Designing a nanobody against the flagellar export chaperone FliS

A helical surface that places nonpolar side chains close to hydroxyl and carboxylate groups poses a chemical problem: a binder must cover the former without stripping the latter of water and leaving them unpaired. The target here was such a surface on FliS from Pseudomaricurvus. All structures and binding effects described were predicted by computation, and none was measured.

Target sequence: MKGPELYRQIDLKAKVYSASPHQLIALMYEGVLTSLAEARQAMESNQLSAKGQHITKAITILSGLRESLDLSIESDFPHNLDNLYDYMQRRLLQASTEMDVSMIEEVSELLLVVKSGWDQIKPQRPESR

Starting nanobody: EVQLVESGGGLVQPGGSLRLSCAASDYISSFRLLGWYRQAPGKGREFVAAILRYDIELYADSVKGRFTISRDNSKNTVYLQMNSLRAEDTAVYYCAAAERITSNNYYWGQGTQVTVSS

Residues are numbered sequentially along each chain, not by an antibody scheme. Initially, binder Phe47, Leu52, Leu58 and Ile101 covered a largely nonpolar patch comprising target Gln23, Leu24, Ile25, Leu27 and Met28, while binder Arg32, Arg53 and Tyr54 surrounded target Glu67. Each trial altered the best nanobody so far, termed the reference, which was replaced only when outperformed.

(1) Tyr54His/Thr102His came out far behind in the prediction. In CDR2, Tyr54 had lain against target Thr60 and Ser63 and hydrogen-bonded to Glu67; in CDR3, Thr102 had bonded to the backbone of target Ser68. The imidazoles may have reproduced neither geometry, but no reliable pose emerged to show this.

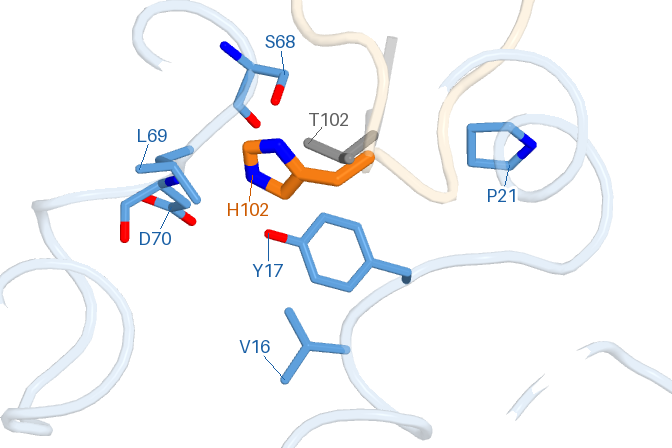
Thr102His near target Pro21, Ser68 and Asp70, with the old side chain gray, the new one orange and target residues blue. In every panel, a dashed line is a polar contact in that particular model; the text goes by what most predictions agree on, which may be fewer bonds.

(2) Leu52Lys/Ser103Asn was computed to be strongly unfavorable, and its binding mode was uncertain. Leu52, in CDR2, had rested on target Met28, whereas Ser103, in CDR3, had no persistent contact. Burying a charge against methionine was the likelier cost, although the substitutions were not separated.

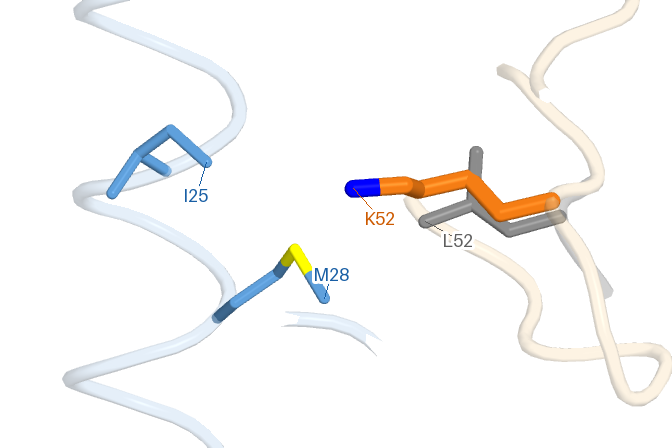
Leu52Lys near target Ile25 and Met28, overlaid on the reference pose.

(3) Arg32Asp/Leu58Phe was expected to reduce affinity greatly. Arg32, in CDR1, had hydrogen-bonded to the backbone of target Glu67, and Leu58, in CDR2, had covered target Leu24, Leu27 and Met28. The variant could not be placed confidently; repulsion between carboxylates and crowding by the phenyl ring were both plausible.

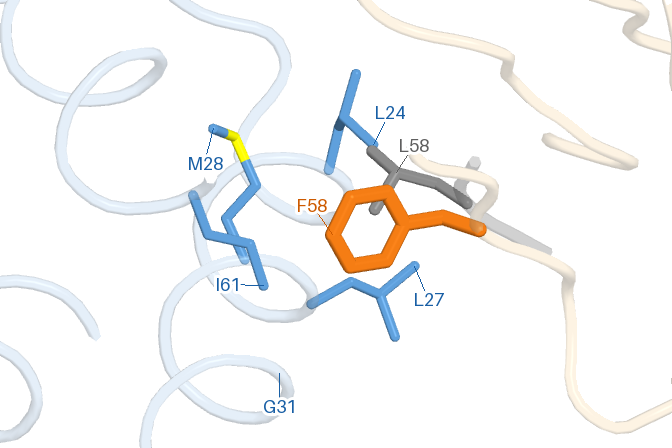
Leu58Phe beside target Leu24, Leu27 and Met28.

(4) Ile56Leu/Thr102Val fell behind in the prediction. Leucine moved the branch point of a CDR2 side chain that had fitted against target Thr60 and Ile61, and valine removed the hydroxyl from the residue bonded to target Ser68. Without a dependable pose, the loss could be assigned to neither.

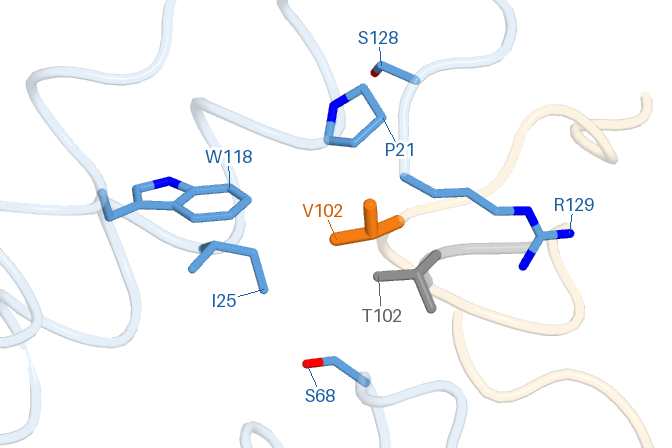
Thr102Val near target Pro21, Ile25, Ser68 and Trp118.

(5) For Ile56Leu/Leu58Asp, the computed effect was highly unfavorable, again with no settled pose. The loss exceeded that of trial 4, which shared Leu56, suggesting that a carboxylate was a poor replacement for the leucine covering target Leu24, Leu27 and Met28.

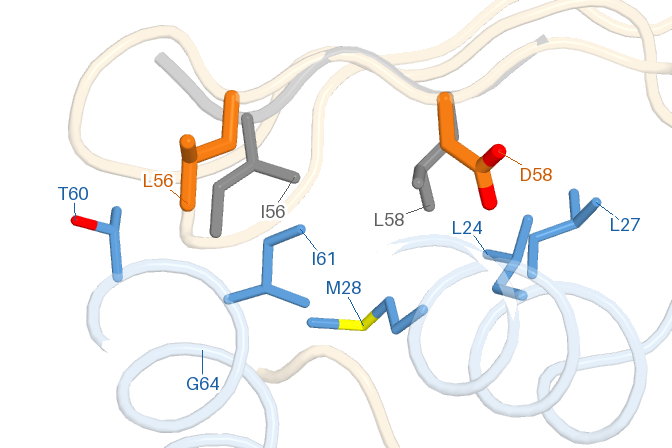
Ile56Leu/Leu58Asp near target Leu24, Met28, Thr60 and Ile61, overlaid on the reference pose.

(6) Arg32Ser/Tyr54Leu came out far ahead in the prediction and became the reference. Ser32 only grazed target Glu67, Leu54 retained packing against target Ser63 alone, and both hydrogen bonds from these positions disappeared. The lost contacts did not explain the gain, but the pose shifted, and smaller side chains may have let the nanobody seat better.

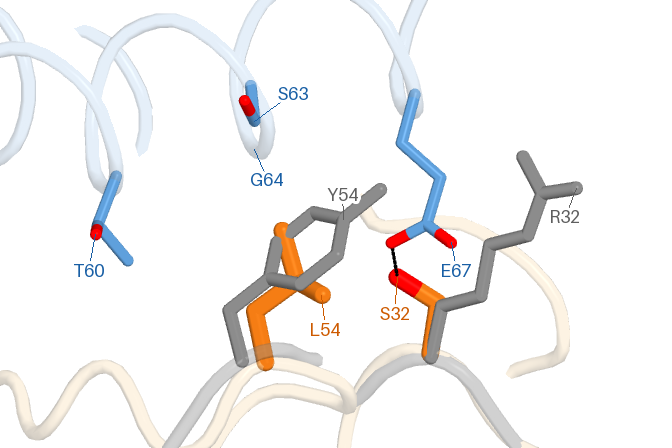
Arg32Ser/Tyr54Leu near target Ser63 and Glu67, with the previous binder overlaid on the new pose.

(7) Leu33Met/Leu54Tyr was expected to enhance affinity and was carried forward. In a shifted pose, the flexible Met33 of CDR1 packed against target Leu24, which leucine had scarcely reached, while Tyr54 spread over target Thr60, Ser63 and Gly64. Tyrosine's return hinted that Ser32 had driven the preceding gain, though Met33 confounded the comparison.

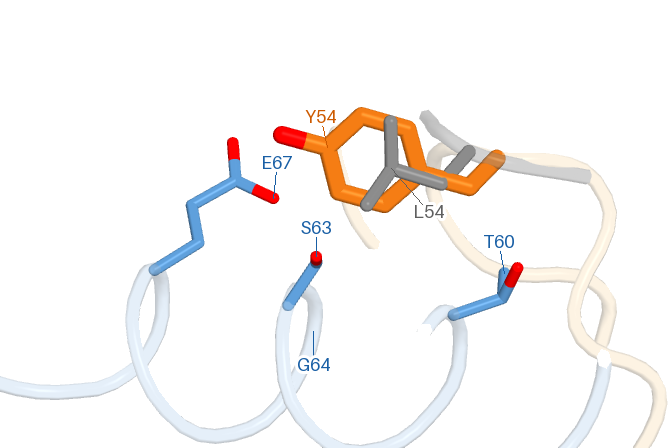
Leu54Tyr beside target Thr60, Ser63, Gly64 and Glu67.

(8) Ile56Met/Tyr106Leu was computed to be markedly unfavorable and yielded no trustworthy pose. Ile56 had packed against target Thr60 and Ile61, while Tyr106, in CDR3, had brushed target Ser20, Pro21 and Leu24. Both replacements were nonpolar, so side-chain shape probably mattered at one or both positions.

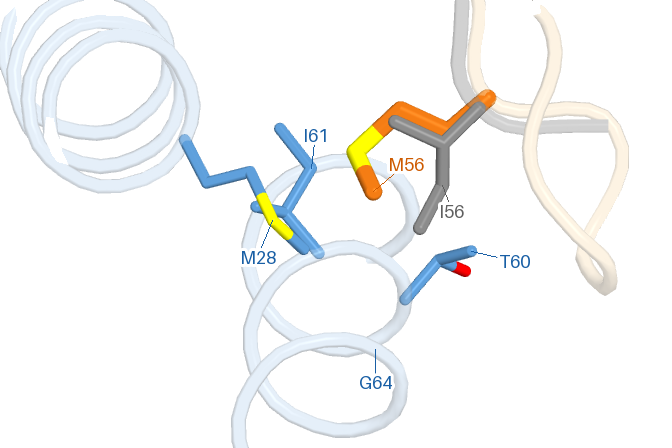
Ile56Met near target Met28, Thr60 and Ile61, overlaid on the reference pose.

(9) A large reduction in affinity was expected from Ser32Asn/Ile56Arg. Asparagine added bulk where serine had lightly touched target Glu67, and arginine put a long, charged chain where isoleucine had met target Thr60 and Ile61. Either might have disturbed the fit, which remained unresolved.

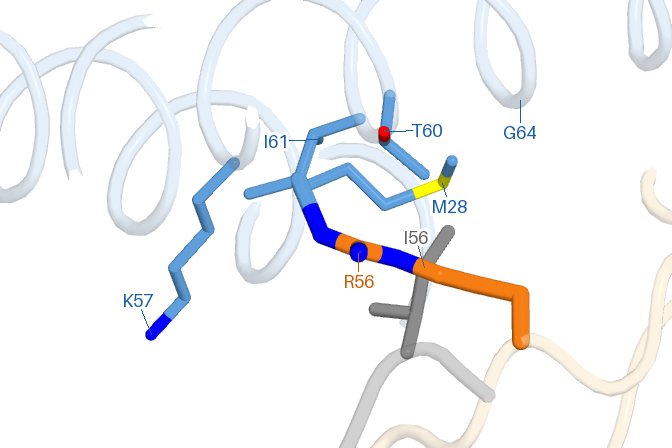
Ile56Arg near target Lys57, Thr60 and Ile61.

(10) Ser32Lys/Met33Leu finished far behind in the prediction. Lys32 formed no salt bridge with target Glu67 and hardly contacted it, while Leu33 still packed against target Leu24. The pose moved, and binder Tyr54 even gained a hydrogen bond to Glu67, so the contacts offered no clear explanation.

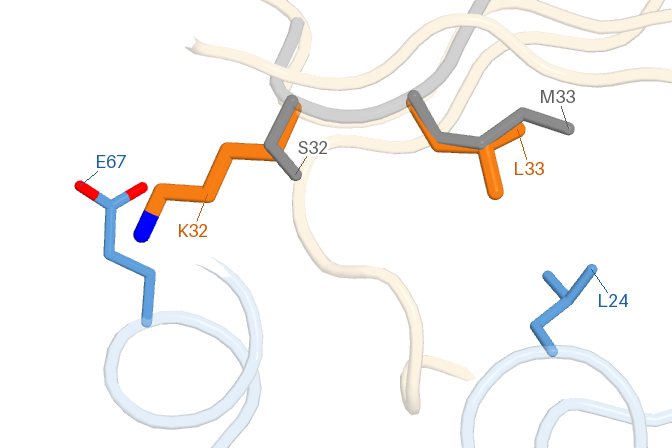
Ser32Lys/Met33Leu beside target Glu67 and Leu24.

(11) Arg53Gly/Ser103His was computed to be unfavorable. Arg53, in CDR2, had packed against target Glu67 and formed a salt bridge with it; glycine lost both interactions, and the pose changed. His103, like serine, only skimmed target Pro21, making the missing ion pair the more probable cause.

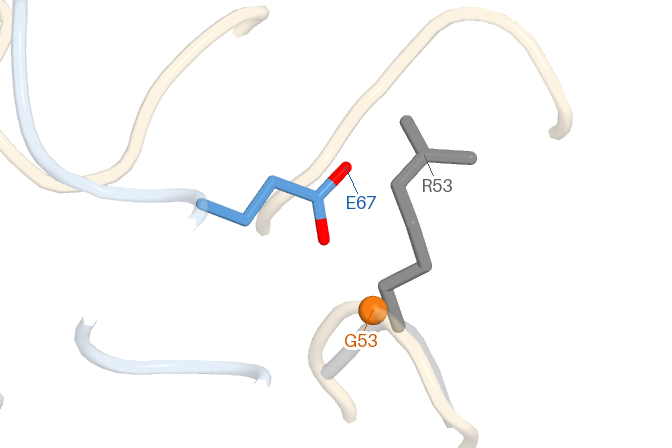
Arg53Gly beside target Glu67.

(12) Ser32Asn/Tyr59Val was expected to reduce affinity sharply. Asn32 and, in CDR2, Val59 kept their predecessors' marginal contacts with target Glu67 and Leu27, respectively. The pose shifted, perhaps through added bulk at position 32 or lost support for CDR2, but the contacts left the result unexplained.

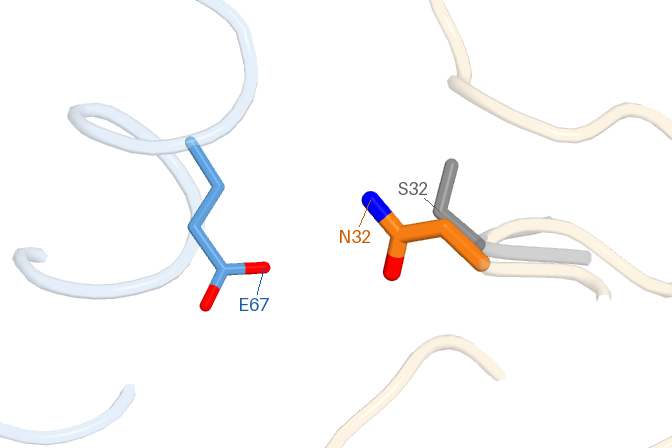
Ser32Asn beside target Glu67.

(13) The prediction put Leu58Met/Asn105Asp far behind. Met58 covered target Leu24, Leu27 and Met28 as leucine had, in an altered pose, and CDR3 position 105 lacked a stable contact before and after. Methionine's flexibility or the added negative charge may have been costly; the contacts did not say.

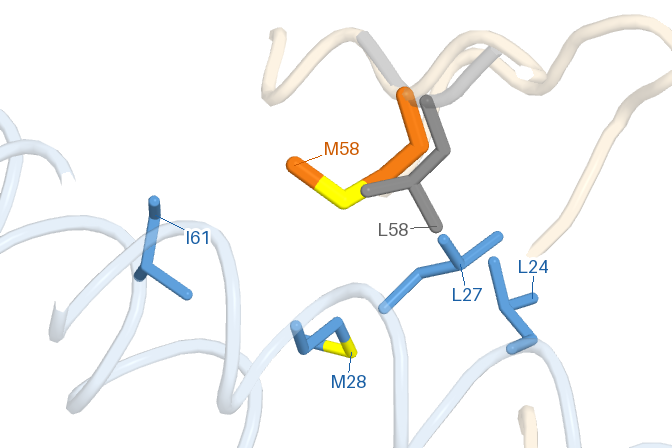
Leu58Met against target Leu24, Leu27 and Met28.

(14) Ser32Arg/Tyr106Phe was computed to be very unfavorable. Arg32 formed a salt bridge with target Glu67, and Phe106 packed against target Ser20, which tyrosine had only brushed. However, the pose shifted and binder Thr102 lost its hydrogen bond to the target Ser68 backbone. The local gains may have come at the expense of overall fit.

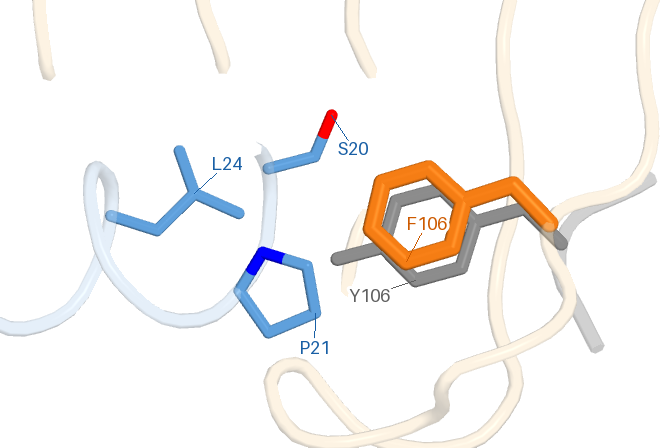
Tyr106Phe near target Ser20, Pro21 and Leu24.

(15) Tyr54Gln/Thr102Leu came out ahead in the prediction and became the reference. Gln54 kept contact with target Thr60, gave up Ser63 and Gly64, and hydrogen-bonded to Glu67. Leu102 exchanged threonine's hydrogen bond for packing against target Pro21, Ile25, Ser68 and Trp118, a largely nonpolar pocket that leucine plausibly filled better than shorter or polar residues. As the pose adjusted, binder Arg100 gained a salt bridge with target Asp70, binder Ser32 and Tyr106 settled onto target Glu67 and Pro21, and binder Leu58 left target Leu24. Neither substitution could be credited alone.

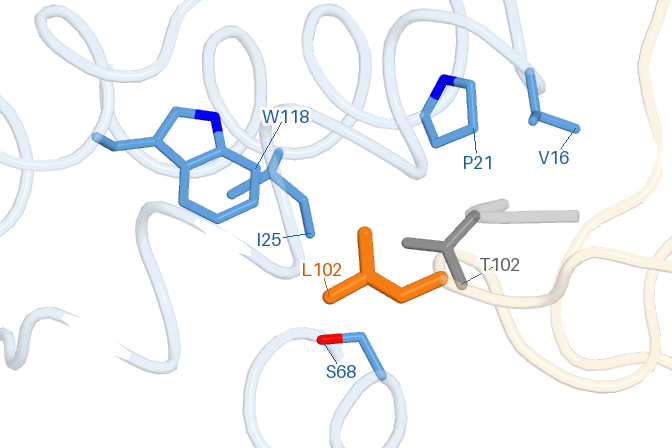
Thr102Leu among target Pro21, Ile25, Ser68 and Trp118.

(16) Leu52Lys/Tyr106His was expected to reduce affinity substantially, and no convincing pose was found. Side chains that had packed against target Met28 and Pro21 both became more polar. Together with trial 2, this suggested that lysine was ill suited beside Met28.

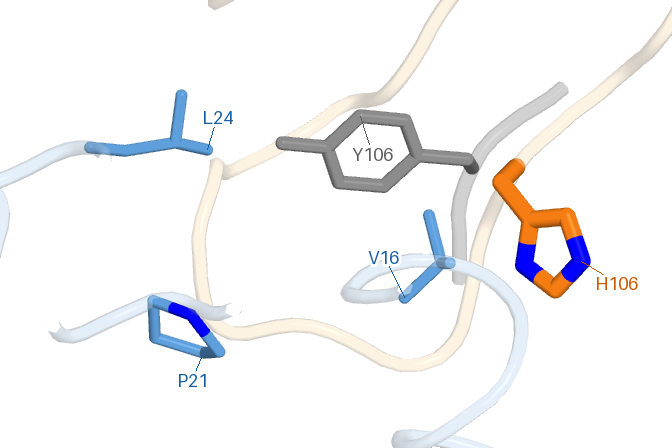
Tyr106His near target Val16, Pro21 and Leu24.

(17) The computed effect of Gln54Arg/Asn104Asp was unfavorable. Arg54 packed against target Thr60 and Ser63 and replaced the hydrogen bond to Glu67 with a salt bridge, while CDR3 position 104, previously without a steady partner, grazed target Lys15. Binder Leu58 regained target Leu24, but binder Ser32 and Arg53 lost packing with target Glu67, as did binder Arg100 with target Ser68. The additional arginine may have crowded its neighbors.

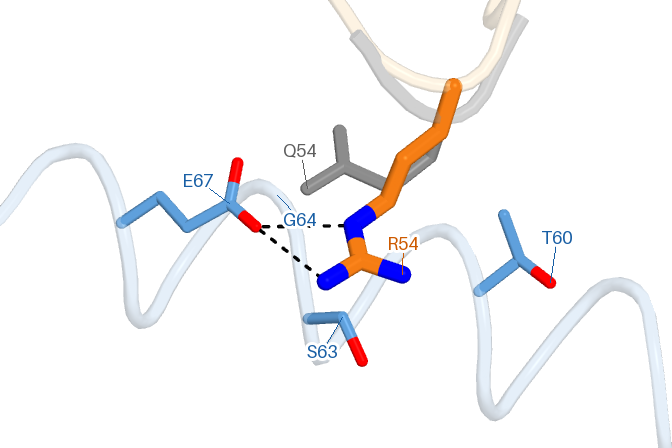
Gln54Arg beside target Thr60, Ser63 and Glu67.

(18) Ser32Asp/Leu52Ile ended far behind in the prediction, with an undetermined pose. Aspartate placed a negative charge where serine had packed against target Glu67, and isoleucine reshaped the side chain resting on target Met28. Repulsion was a reasonable inference, consistent with trial 3, but was not isolated.

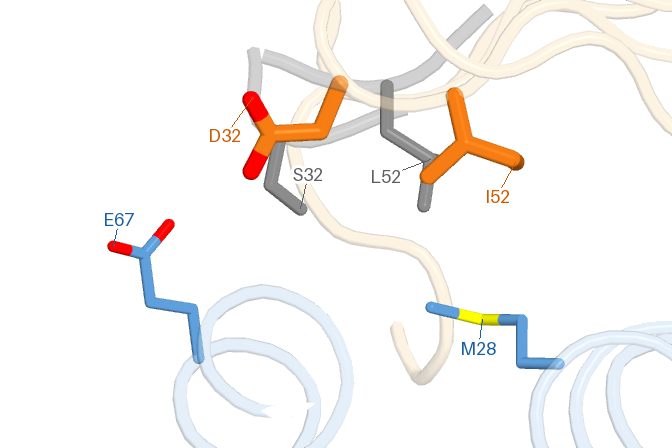
Ser32Asp/Leu52Ile near target Glu67 and Met28.

The best design was that of trial 15, carrying Arg32Ser/Leu33Met/Tyr54Gln/Thr102Leu relative to the start. It came out far ahead of the starting nanobody in the prediction, with a confidently modelled interface.

Final nanobody: EVQLVESGGGLVQPGGSLRLSCAASDYISSFSMLGWYRQAPGKGREFVAAILRQDIELYADSVKGRFTISRDNSKNTVYLQMNSLRAEDTAVYYCAAAERILSNNYYWGQGTQVTVSS

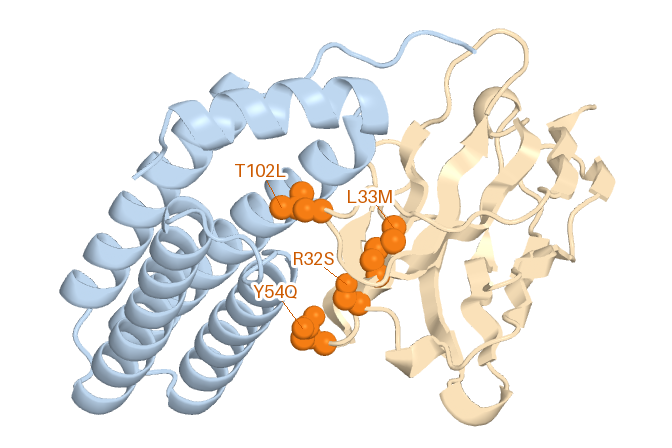
The final complex, with the target pale blue, the binder pale orange and side chains differing from the start as orange spheres.

The predictions favored broad nonpolar coverage of this target. Binder Met33, Phe47, Leu52, Leu58 and Ile101 covered the patch formed by target Leu24, Ile25, Leu27 and Met28. Binder Ile56 met target Thr60 and Ile61, Leu102 reached target Pro21 and Trp118, and Tyr106 also rested on Pro21. Around this core, the favored polar partners were binder Arg53 and the neutral Gln54 for target Glu67, binder Arg100 for target Asp70 and the Ser68 backbone, and framework Tyr37 for target Ser20. Position 32 did best with a small serine.

Because substitutions were always paired, individual preferences remain inferences. The predictions nevertheless argued against charges at binder positions 52, 56 and 58, against even conservative reshaping there, and against removing Arg53 or replacing Tyr106. They also disfavored larger or charged residues at position 32, and an additional arginine beside target Glu67, even when it formed a salt bridge.